# Antibody Fv variants against a Leptospira acetyltransferase

Target, a Leptospira acetyltransferase (possibly a single domain): MQKEFTFYKNYREKEKLREAFFQFTPKALYGADFRLWYQLGFWENSYIPYSFFKDEIIVSNASVCEIKIILNGQEFDAVQLATVGTLPEYQHQGLSRKLIEHILEDYKSKTSFFFYLETKTY

Starting Fv, heavy and light variable domains: VH: EVQLVQSGAEVKKPGASVKVSCKASGYGIILFIIHWVRQAPGQGLEWIGGILLFFGKAIYRRKFQGRVTMTADTSTSTVYMELSSLRSEDTAVYYCARWSFTEFDYWGQGTLVTVSS VL: DVQVTQSPSSLSASVGDRVTITCRSSQSSKDSSGKDLLSWYLHKPGKAPQLLIYEASNRASGVPDRFSGSGSGTDFTLTISSLQPEDFATYYCMQISIGQITFGQGTKVEIK

Modelled complex:
């Protein structure tokens, strides 16, 4: 009854999963063309999507941007959350929260600094 | 309404540098690749490179690598392209253009750069 | 660097004519998913280039049915089945490849 969704992360080099991301991001993040970002070399290794899939389609995503910050002249590793969204048909099921929980688990021993990138859509 | 407004025409001598600005209005620039394309007299379109502020990164066509630098000022929503070691064959109209899903959807008005002795 | 060559460089035609323009690339236009990242643009003096065809054969929104694209890999064709007065312009193919965007040199379509 559960297991309707499949979780994948860090799949930039996985062709089918990457293509699903290209189809998703125009719906969730206006102006970001990850196909062009990938093809031209703009998609950095520091940008890591965490997604739930259904039938080869992404239904929910939350991405990590690995960044560095400076506090009192000292550099620290940090994580910025970006591209957070769930398709309308799949909202209100806790998918974004579960994705963020995956991210927190992966980074809890690596950094204490988490930020949310506010993205504006039209 | 999205607009890309470029700086005015420039006349330069060989060996000099030129810096062209492209100010965006009507949207934030951080998530769009802003491209630079030129057209020499009687010639077709030529891509120079692009900049994406989301990663703070620019990518240049190989033939321009070492001579071109693209930068941005997010506080003024302005992108810059600087071309150094100018030659007569760099005489062209230089356009900034926004890429949005599958296409260049908005173009600046163009900046004529003339390189002559 | 990828090189993209259009043929012919110019042509003269009458309203109602069928026009064919070809584009050849020195490198396959296919991305890792097998899509051909080749587009066709129409450009008139004093106006921004207008997208006609993307991914080799997909007509852009609002583009009339008389425009069609075909081909794959390195060889591509734009066809205008019945030329209209507004179609006299310069046409460019454009390829997206790894790290590079390349325009063809252009094909000027003039009234006969």
């Amino acid at each position: 009854m559960q297991k309707e969704f499949t979780f994948y992360k860090n799949y930039r080099e996985k062709e089918k999963l990457r293509e699903a991301f290209f189809q998703f991001t125009p719906k969730a993040l206006y102006g970001a063309d990850f196909r062009l970002w990938y093809q031209l070399g703009f998609w950095e290794n520091s940008y890591i999507p965490y997604s739930f899939f259904k039938d080869e389609i992404i239904v929910s995503n939350a991405s990590v941007c690995e960044i560095k910050i400076i506090l009192n002249g000292q550099e620290f590793d940090a994580v910025q959350l970006a591209t957070v969204g769930t398709l309308p048909e799949y909202q209100h099921q806790g998918l974004s929260r579960k994705l963020i929980e995956h991210i927190l688990e992966d980074y809890k021993s690596k950094t204490s600094f988490f930020f949310y990138l506010e993205t504006k859509t039209y | 309404e999205v607009q890309l407004v470029q700086s005015g025409a420039e006349v330069k001598k060989p060996g000099a540098s030129v810096k062209v600005s492209c100010k965006a209005s009507g949207y934030g620039i951080i998530l769009f690749i802003i491209h630079w394309v030129r057209q020499a007299p009687g010639q077709g379109l030529e891509w120079i490179g692009g900049i994406l502020l989301f990663f703070g990164k620019a990518i240049y066509r190989r033939k321009f690598q070492g001579r071109v630098t693209m930068t941005a000022d997010t506080s003024t929503s302005t992108v810059y392209m600087e071309l150094s070691s100018l030659r007569s064959e760099d005489t062209a109209v230089y356009y900034c253009a926004r890429w949005s899903f599958t296409e260049f959807d908005y173009w600046g008005q163009g900046t004529l750069v003339t390189v002559s002795s | 660097d990828v090189q993209v060559t259009q043929s012919p460089s110019s042509l003269s035609a009458s309203v109602g004519d069928r026009v064919t323009i070809t584009c050849r690339s020195s490198q396959s236009s296919k991305d890792s998913s097998g899509k051909d990242l080749l587009s066709w643009y129409l450009h008139k003096p004093g106006k921004a280039p207008q997208l006609l065809i993307y991914e080799a054969s997909n007509r852009a929104s609002g583009v009339p049915d008389r425009f069609s694209g075909s081909g794959s890999g390195t060889d591509f064709t734009l066809t205008i089945s019945s030329l209209q007065p507004e179609d006299f312009a310069t046409y460019y193919c454009m390829q997206i490849s790894i790290g590079q965007i390349t325009f063809g040199q252009g094909t000027k379509v003039e009234i006969k």

The site centres on a target helix carrying R35, L36, W37, Q39 and L40. The heavy chain covers a hydrophobic patch around target W37, F42, Y47 and C65, while the light chain meets target Q39, L40 and a charged edge around R18 and R35. Numbering runs sequentially along each chain and follows no antibody scheme. All structures and binding outcomes here are computed predictions, not measurements.

## Light S97→H and Q100→R

The mutant with light S97→H and Q100→R ranks far worse than the start. Both original CDR-L3 residues only graze the target near L40. Larger side chains may crowd this edge, but the mutant cannot be placed reliably, so the cause is uncertain.

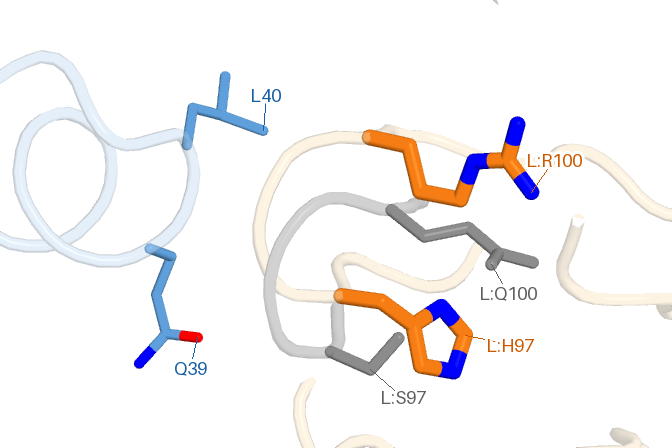
Light S97→H and Q100→R near target Q39 and L40, with old side chains gray, new ones orange and target residues blue. Throughout, dashed lines are the polar contacts of just the one model drawn; a bond that most other predictions lack is treated as absent in the text.

## Heavy F32→M and F55→K

Computed binding goes down sharply with heavy F32→M and F55→K. In the start, heavy F32 lies against target Y30 and G31, and heavy F55 against an aromatic cluster including target W37, F42 and Y47. Lysine plausibly suits that cluster poorly, though no dependable pose emerges and either substitution could contribute.

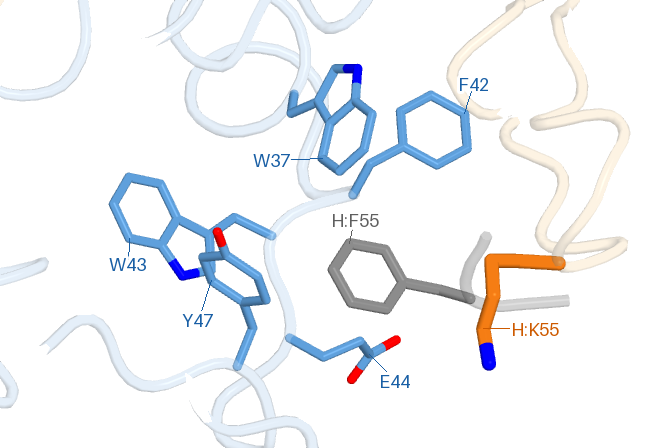
Heavy F55→K, overlaid on the earlier pose, with target W37, F42, W43, E44 and Y47.

## Heavy F101→T

Heavy F101→T scores above the start and becomes the best design so far. The CDR-H3 phenylalanine rests on target P26, whereas threonine hydrogen-bonds to the backbone of target G31. Heavy L31 also gains contact with target A32 and W37, although some aromatic packing is lost elsewhere. The smaller, polar residue probably lets the loop approach the target's main chain.

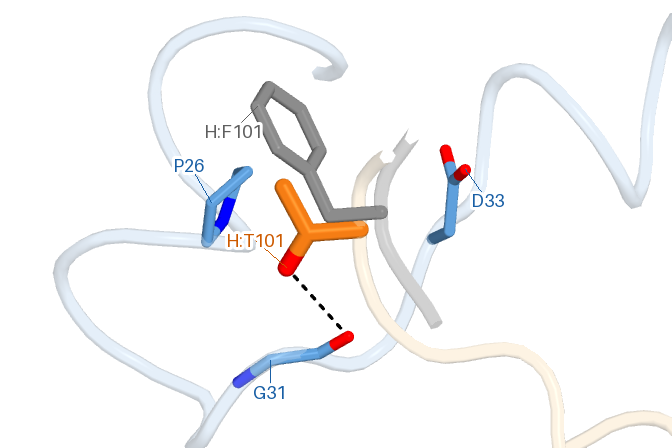
Heavy F101→T beside target P26, G31 and D33.

## Heavy T101→W and light I96→Y

Combining heavy T101→W with light I96→Y ranks far worse than the best design so far. It replaces both the threonine bonded to target G31 and an isoleucine seated on target L36 and Q39. Bulky rings may not fit, but there is no trustworthy pose to show a clash.

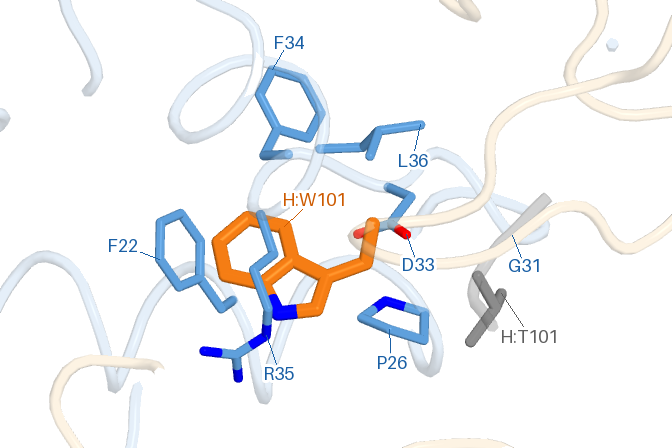
Heavy T101→W, overlaid on the earlier pose, near target P26, G31, D33 and L36.

## Heavy F54→L and light K35→Y

With heavy F54→L and light K35→Y, computed binding is about unchanged, and neither is kept. Leucine retains target W37 and C65 but loses the ring's reach to Y47, A82 and L117. Tyrosine still lies against target R35, without lysine's like charge. A packing loss and an electrostatic gain might cancel, or both might matter little.

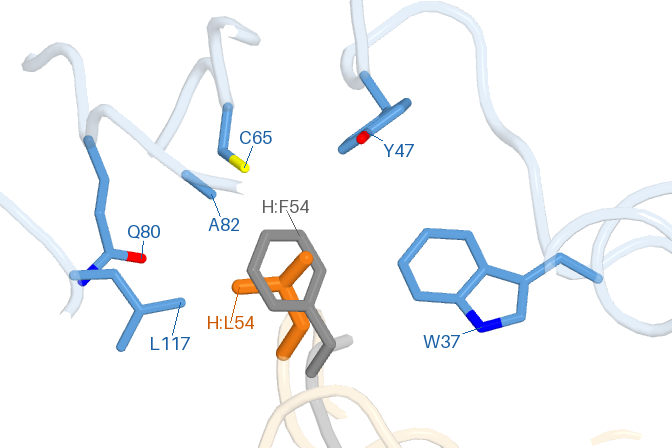
Heavy F54→L among target W37, Y47, C65, A82 and L117.

## Heavy W99→L and light S33→N

Heavy W99→L with light S33→N ranks about level with the best design so far and is set aside. Leucine keeps target L36 but gives up tryptophan's hydrogen bond and packing with target D33. Light position 33 trades a backbone hydrogen bond to target E15 for contact with R35. The tryptophan's bond appears dispensable.

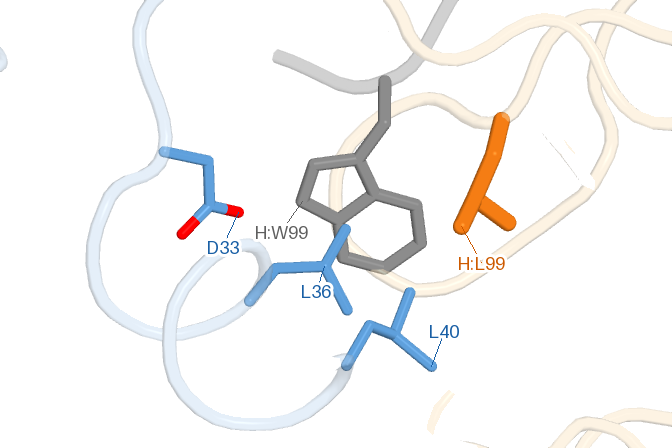
Heavy W99→L with target D33, L36 and L40.

## Heavy F55→V and light S97→G

Computed binding holds roughly steady under heavy F55→V and light S97→G, which are not carried forward. Valine touches target F42 in place of W37, Y47 and C65, while glycine, like serine, stays at the margin of target Q39 and L40. A smaller hydrophobic residue seems acceptable at heavy 55.

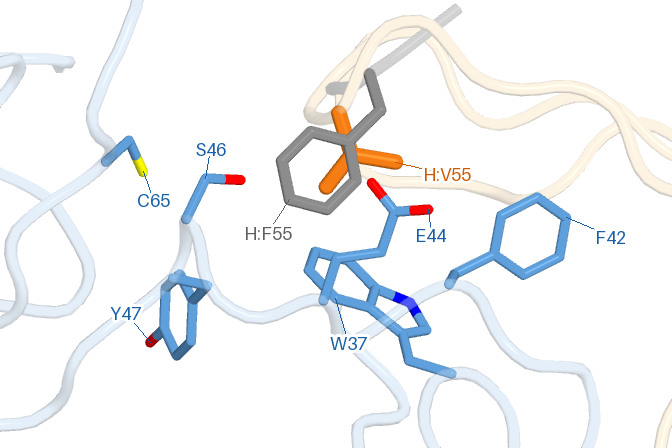
Heavy F55→V near target W37, F42, Y47 and C65.

## Heavy F54→L and light I98→P

The mutant carrying heavy F54→L and light I98→P scores about the same, leaving the best design so far in place. Of the target pocket that phenylalanine fills, leucine keeps only W37. Proline skims target Q39, as isoleucine does. Reduced packing at heavy 54 again carries no evident net cost.

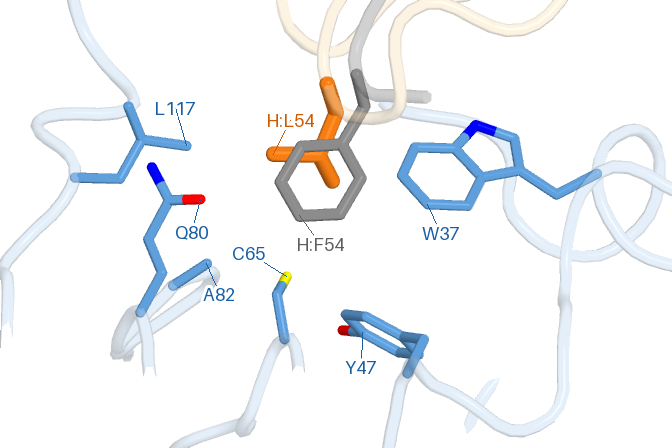
Heavy F54→L beside target W37, Y47, C65, A82 and L117.

## Light I98→P and Q100→T

Computed binding goes up with light I98→P and Q100→T, and both join heavy T101 in the best design so far. Before and after, these positions only brush target Q39 and L40, respectively, so contacts do not explain the gain. Proline and a β-branched threonine may favor a suitable CDR-L3 shape.

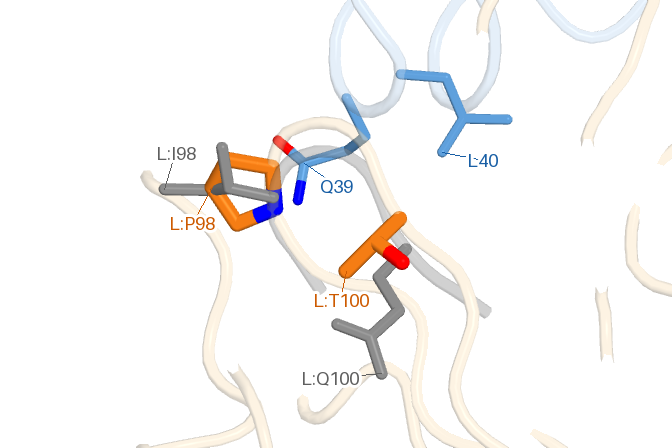
Light I98→P and Q100→T beside target Q39 and L40.

## Heavy G50→Y and light S33→Y

Heavy G50→Y plus light S33→Y scores far below the best design so far. The glycine sits just within reach of target F42, and the serine at the fringe of target E15, E19 and R35. The mutant's placement is unresolved, but sparse contact need not mean there is room for tyrosine.

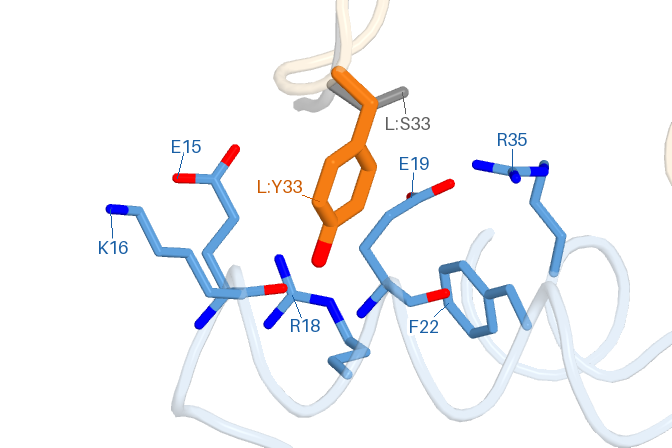
Light S33→Y, overlaid on the earlier pose, near target E15, R18, E19 and R35.

## Heavy F55→K

On its own, heavy F55→K sends computed binding far down. Phenylalanine lies against target W37, E44, Y47 and C65. Lysine keeps C65 and hydrogen-bonds to target S46, while heavy G28 loses a backbone bond to target Y122. The new polar contact probably cannot repay the lost packing and the cost of partly burying a charge.

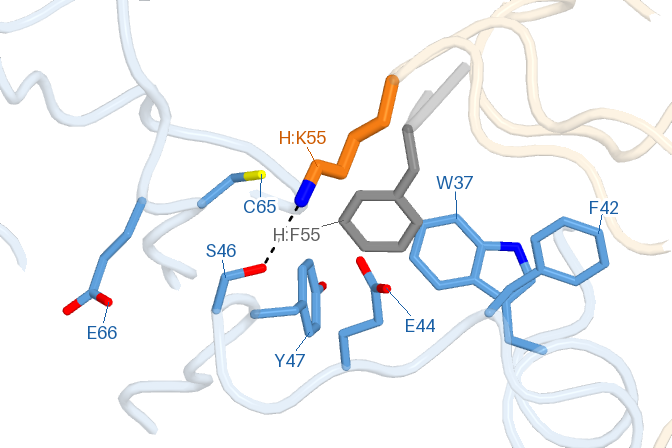
Heavy F55→K among target W37, E44, S46, Y47 and C65.

## Heavy F55→H and K57→L

Together, heavy F55→H and K57→L rank far worse. Histidine exchanges phenylalanine's packing for a hydrogen bond to the backbone of target F42. Leucine still touches target F42 and E44 but lacks lysine's salt bridge to E44 and its bond to the G41 backbone. Either loss could account for the drop.

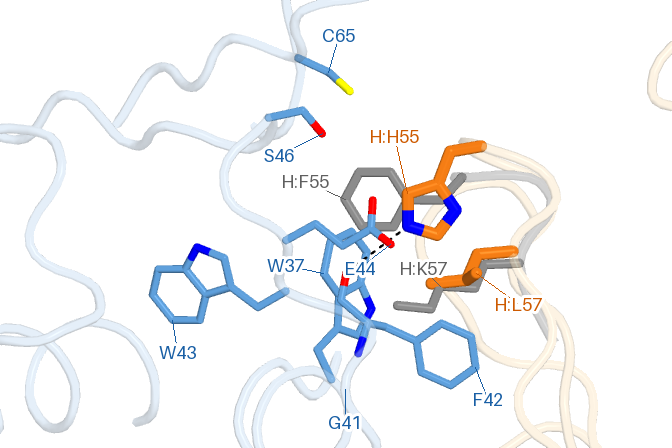
Heavy F55→H and K57→L with target W37, G41, F42 and E44.

## Heavy W99→L and light S97→A

Heavy W99→L with light S97→A ranks better, and both enter the best design so far. Leucine releases target D33 and scarcely reaches L36, while alanine remains peripheral to target Q39 and L40. Farther away, heavy G28 gains backbone hydrogen bonds with target T119 and K120, and heavy I30 with target Y122. This CDR-H1 pairing may underlie the gain. Since heavy W99→L is neutral in its earlier combination, it cannot take the credit alone.

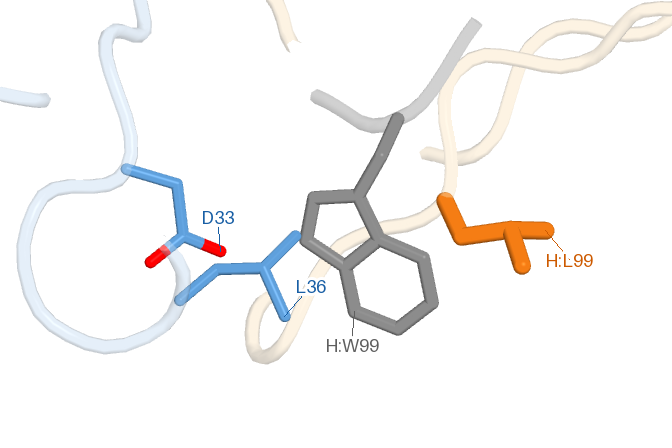
Heavy W99→L beside target D33 and L36.

## Heavy Y27→F and F54→M

Computed binding goes down steeply for heavy Y27→F and F54→M. Tyrosine rests on target Y30 and K120, whereas its replacement merely grazes Y122. Methionine keeps target W37 and Y47 but loses C65, A82 and L117. Backbone bonds from heavy G28 and I29 also disappear, suggesting that a loosened CDR-H1 contributes.

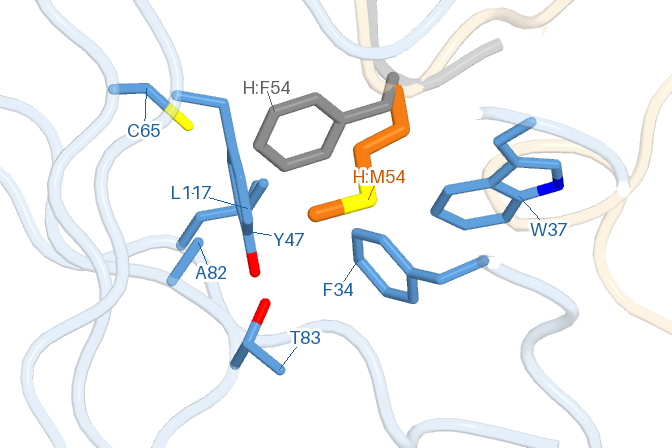
Heavy F54→M among target W37, Y47, C65, A82 and L117.

## Heavy I29→F and F32→Y

The heavy I29→F and F32→Y mutant scores far below the best design so far. Isoleucine packs and pairs its backbone with target Y122, but phenylalanine finds no lasting contact. Heavy 32 moves from skimming target Y30 to resting on G31. The pose shifts and heavy Y27 and G28 lose contacts, so the added bulk may displace CDR-H1.

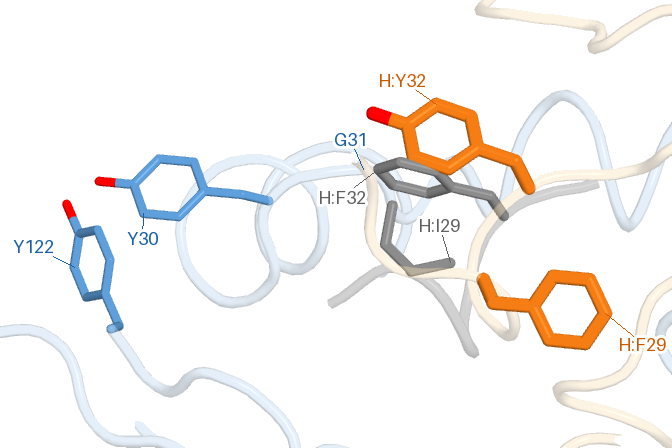
Heavy I29→F and F32→Y near target Y30, G31 and Y122.

## Heavy I30→T and F54→L

Heavy I30→T with F54→L ranks worse. Threonine holds target L117 but loses isoleucine's contacts with T119 and Y122, and leucine retains only target C65. Because heavy F54→L is tolerated in other pairs, suspicion falls on the threonine, although no mutant isolates it.

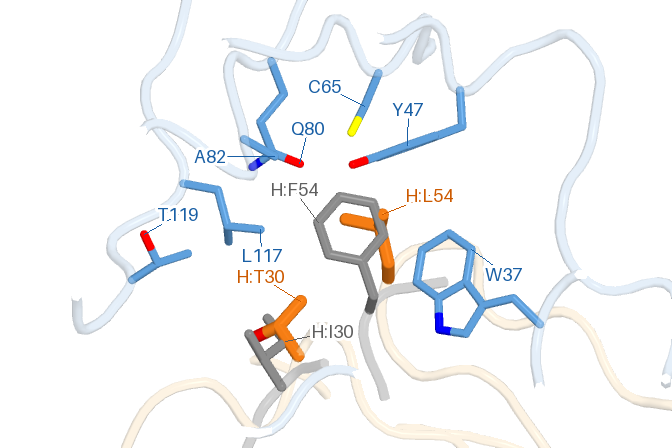
Heavy I30→T and F54→L with target W37, C65, L117 and T119.

## Light E55→Q and I96→N

With light E55→Q and I96→N, computed binding goes far down. The glutamate hardly touches target R35, whereas the isoleucine nestles against target L36, Q39 and L40. Polar asparagine probably suits that surface poorly, though the lost negative charge may also matter. No reliable pose is available to distinguish these explanations.

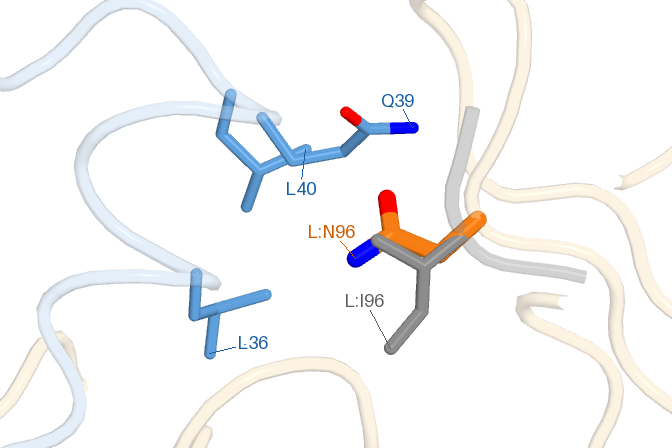
Light I96→N, overlaid on the earlier pose, with target L36, Q39 and L40.

## The overall best design and what the predictions favor

The overall best design carries heavy W99→L and F101→T with light S97→A, I98→P and Q100→T. It ranks far better than the start, and its interface is predicted with confidence.

Its sequence: VH: EVQLVQSGAEVKKPGASVKVSCKASGYGIILFIIHWVRQAPGQGLEWIGGILLFFGKAIYRRKFQGRVTMTADTSTSTVYMELSSLRSEDTAVYYCARLSTTEFDYWGQGTLVTVSS VL: DVQVTQSPSSLSASVGDRVTITCRSSQSSKDSSGKDLLSWYLHKPGKAPQLLIYEASNRASGVPDRFSGSGSGTDFTLTISSLQPEDFATYYCMQIAPGTITFGQGTKVEIK

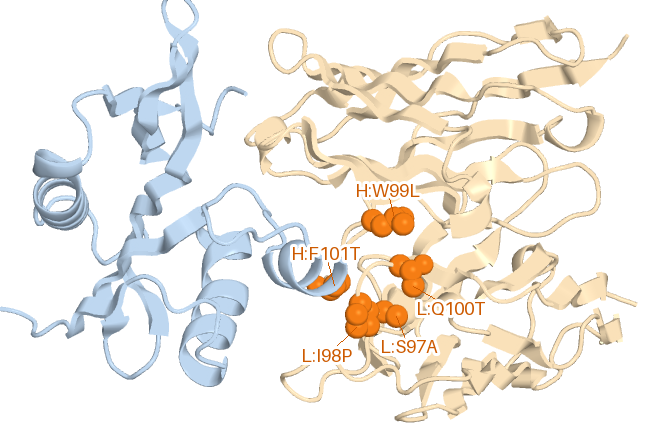
The whole final complex, with the target pale blue, the binder pale orange and side chains that differ from the start as orange spheres.

The predictions favor a hydrophobic centre, with heavy L31, I33, L52, F54 and F55 covering the patch around target W37, F42 and C65. Leucine at heavy 54 and valine at heavy 55 can be tolerated, but lysine at 55 is strongly disfavored. At the rim, heavy K57 and light D31 supply charges complementary to target E44 and R35.

In CDR-H1, the favored arrangement keeps heavy Y27, I29 and I30, with the loop's backbone paired to target T119, K120 and Y122. In CDR-H3, a small polar residue suits heavy 101, where threonine ends up hydrogen-bonded to target D33, and leucine suffices at heavy 99.

On the light chain, the predictions favor aliphatic I96 and I101 against the target helix around L40, with light G99 bonded to the backbone of target Q39 and compact residues at light 97, 98 and 100. Paired substitutions, which leave individual blame uncertain, argue against replacing light I96 with tyrosine or asparagine, removing the charge at heavy 57, or adding bulk at heavy 29, 50 and 101 or light 33, 97 and 100.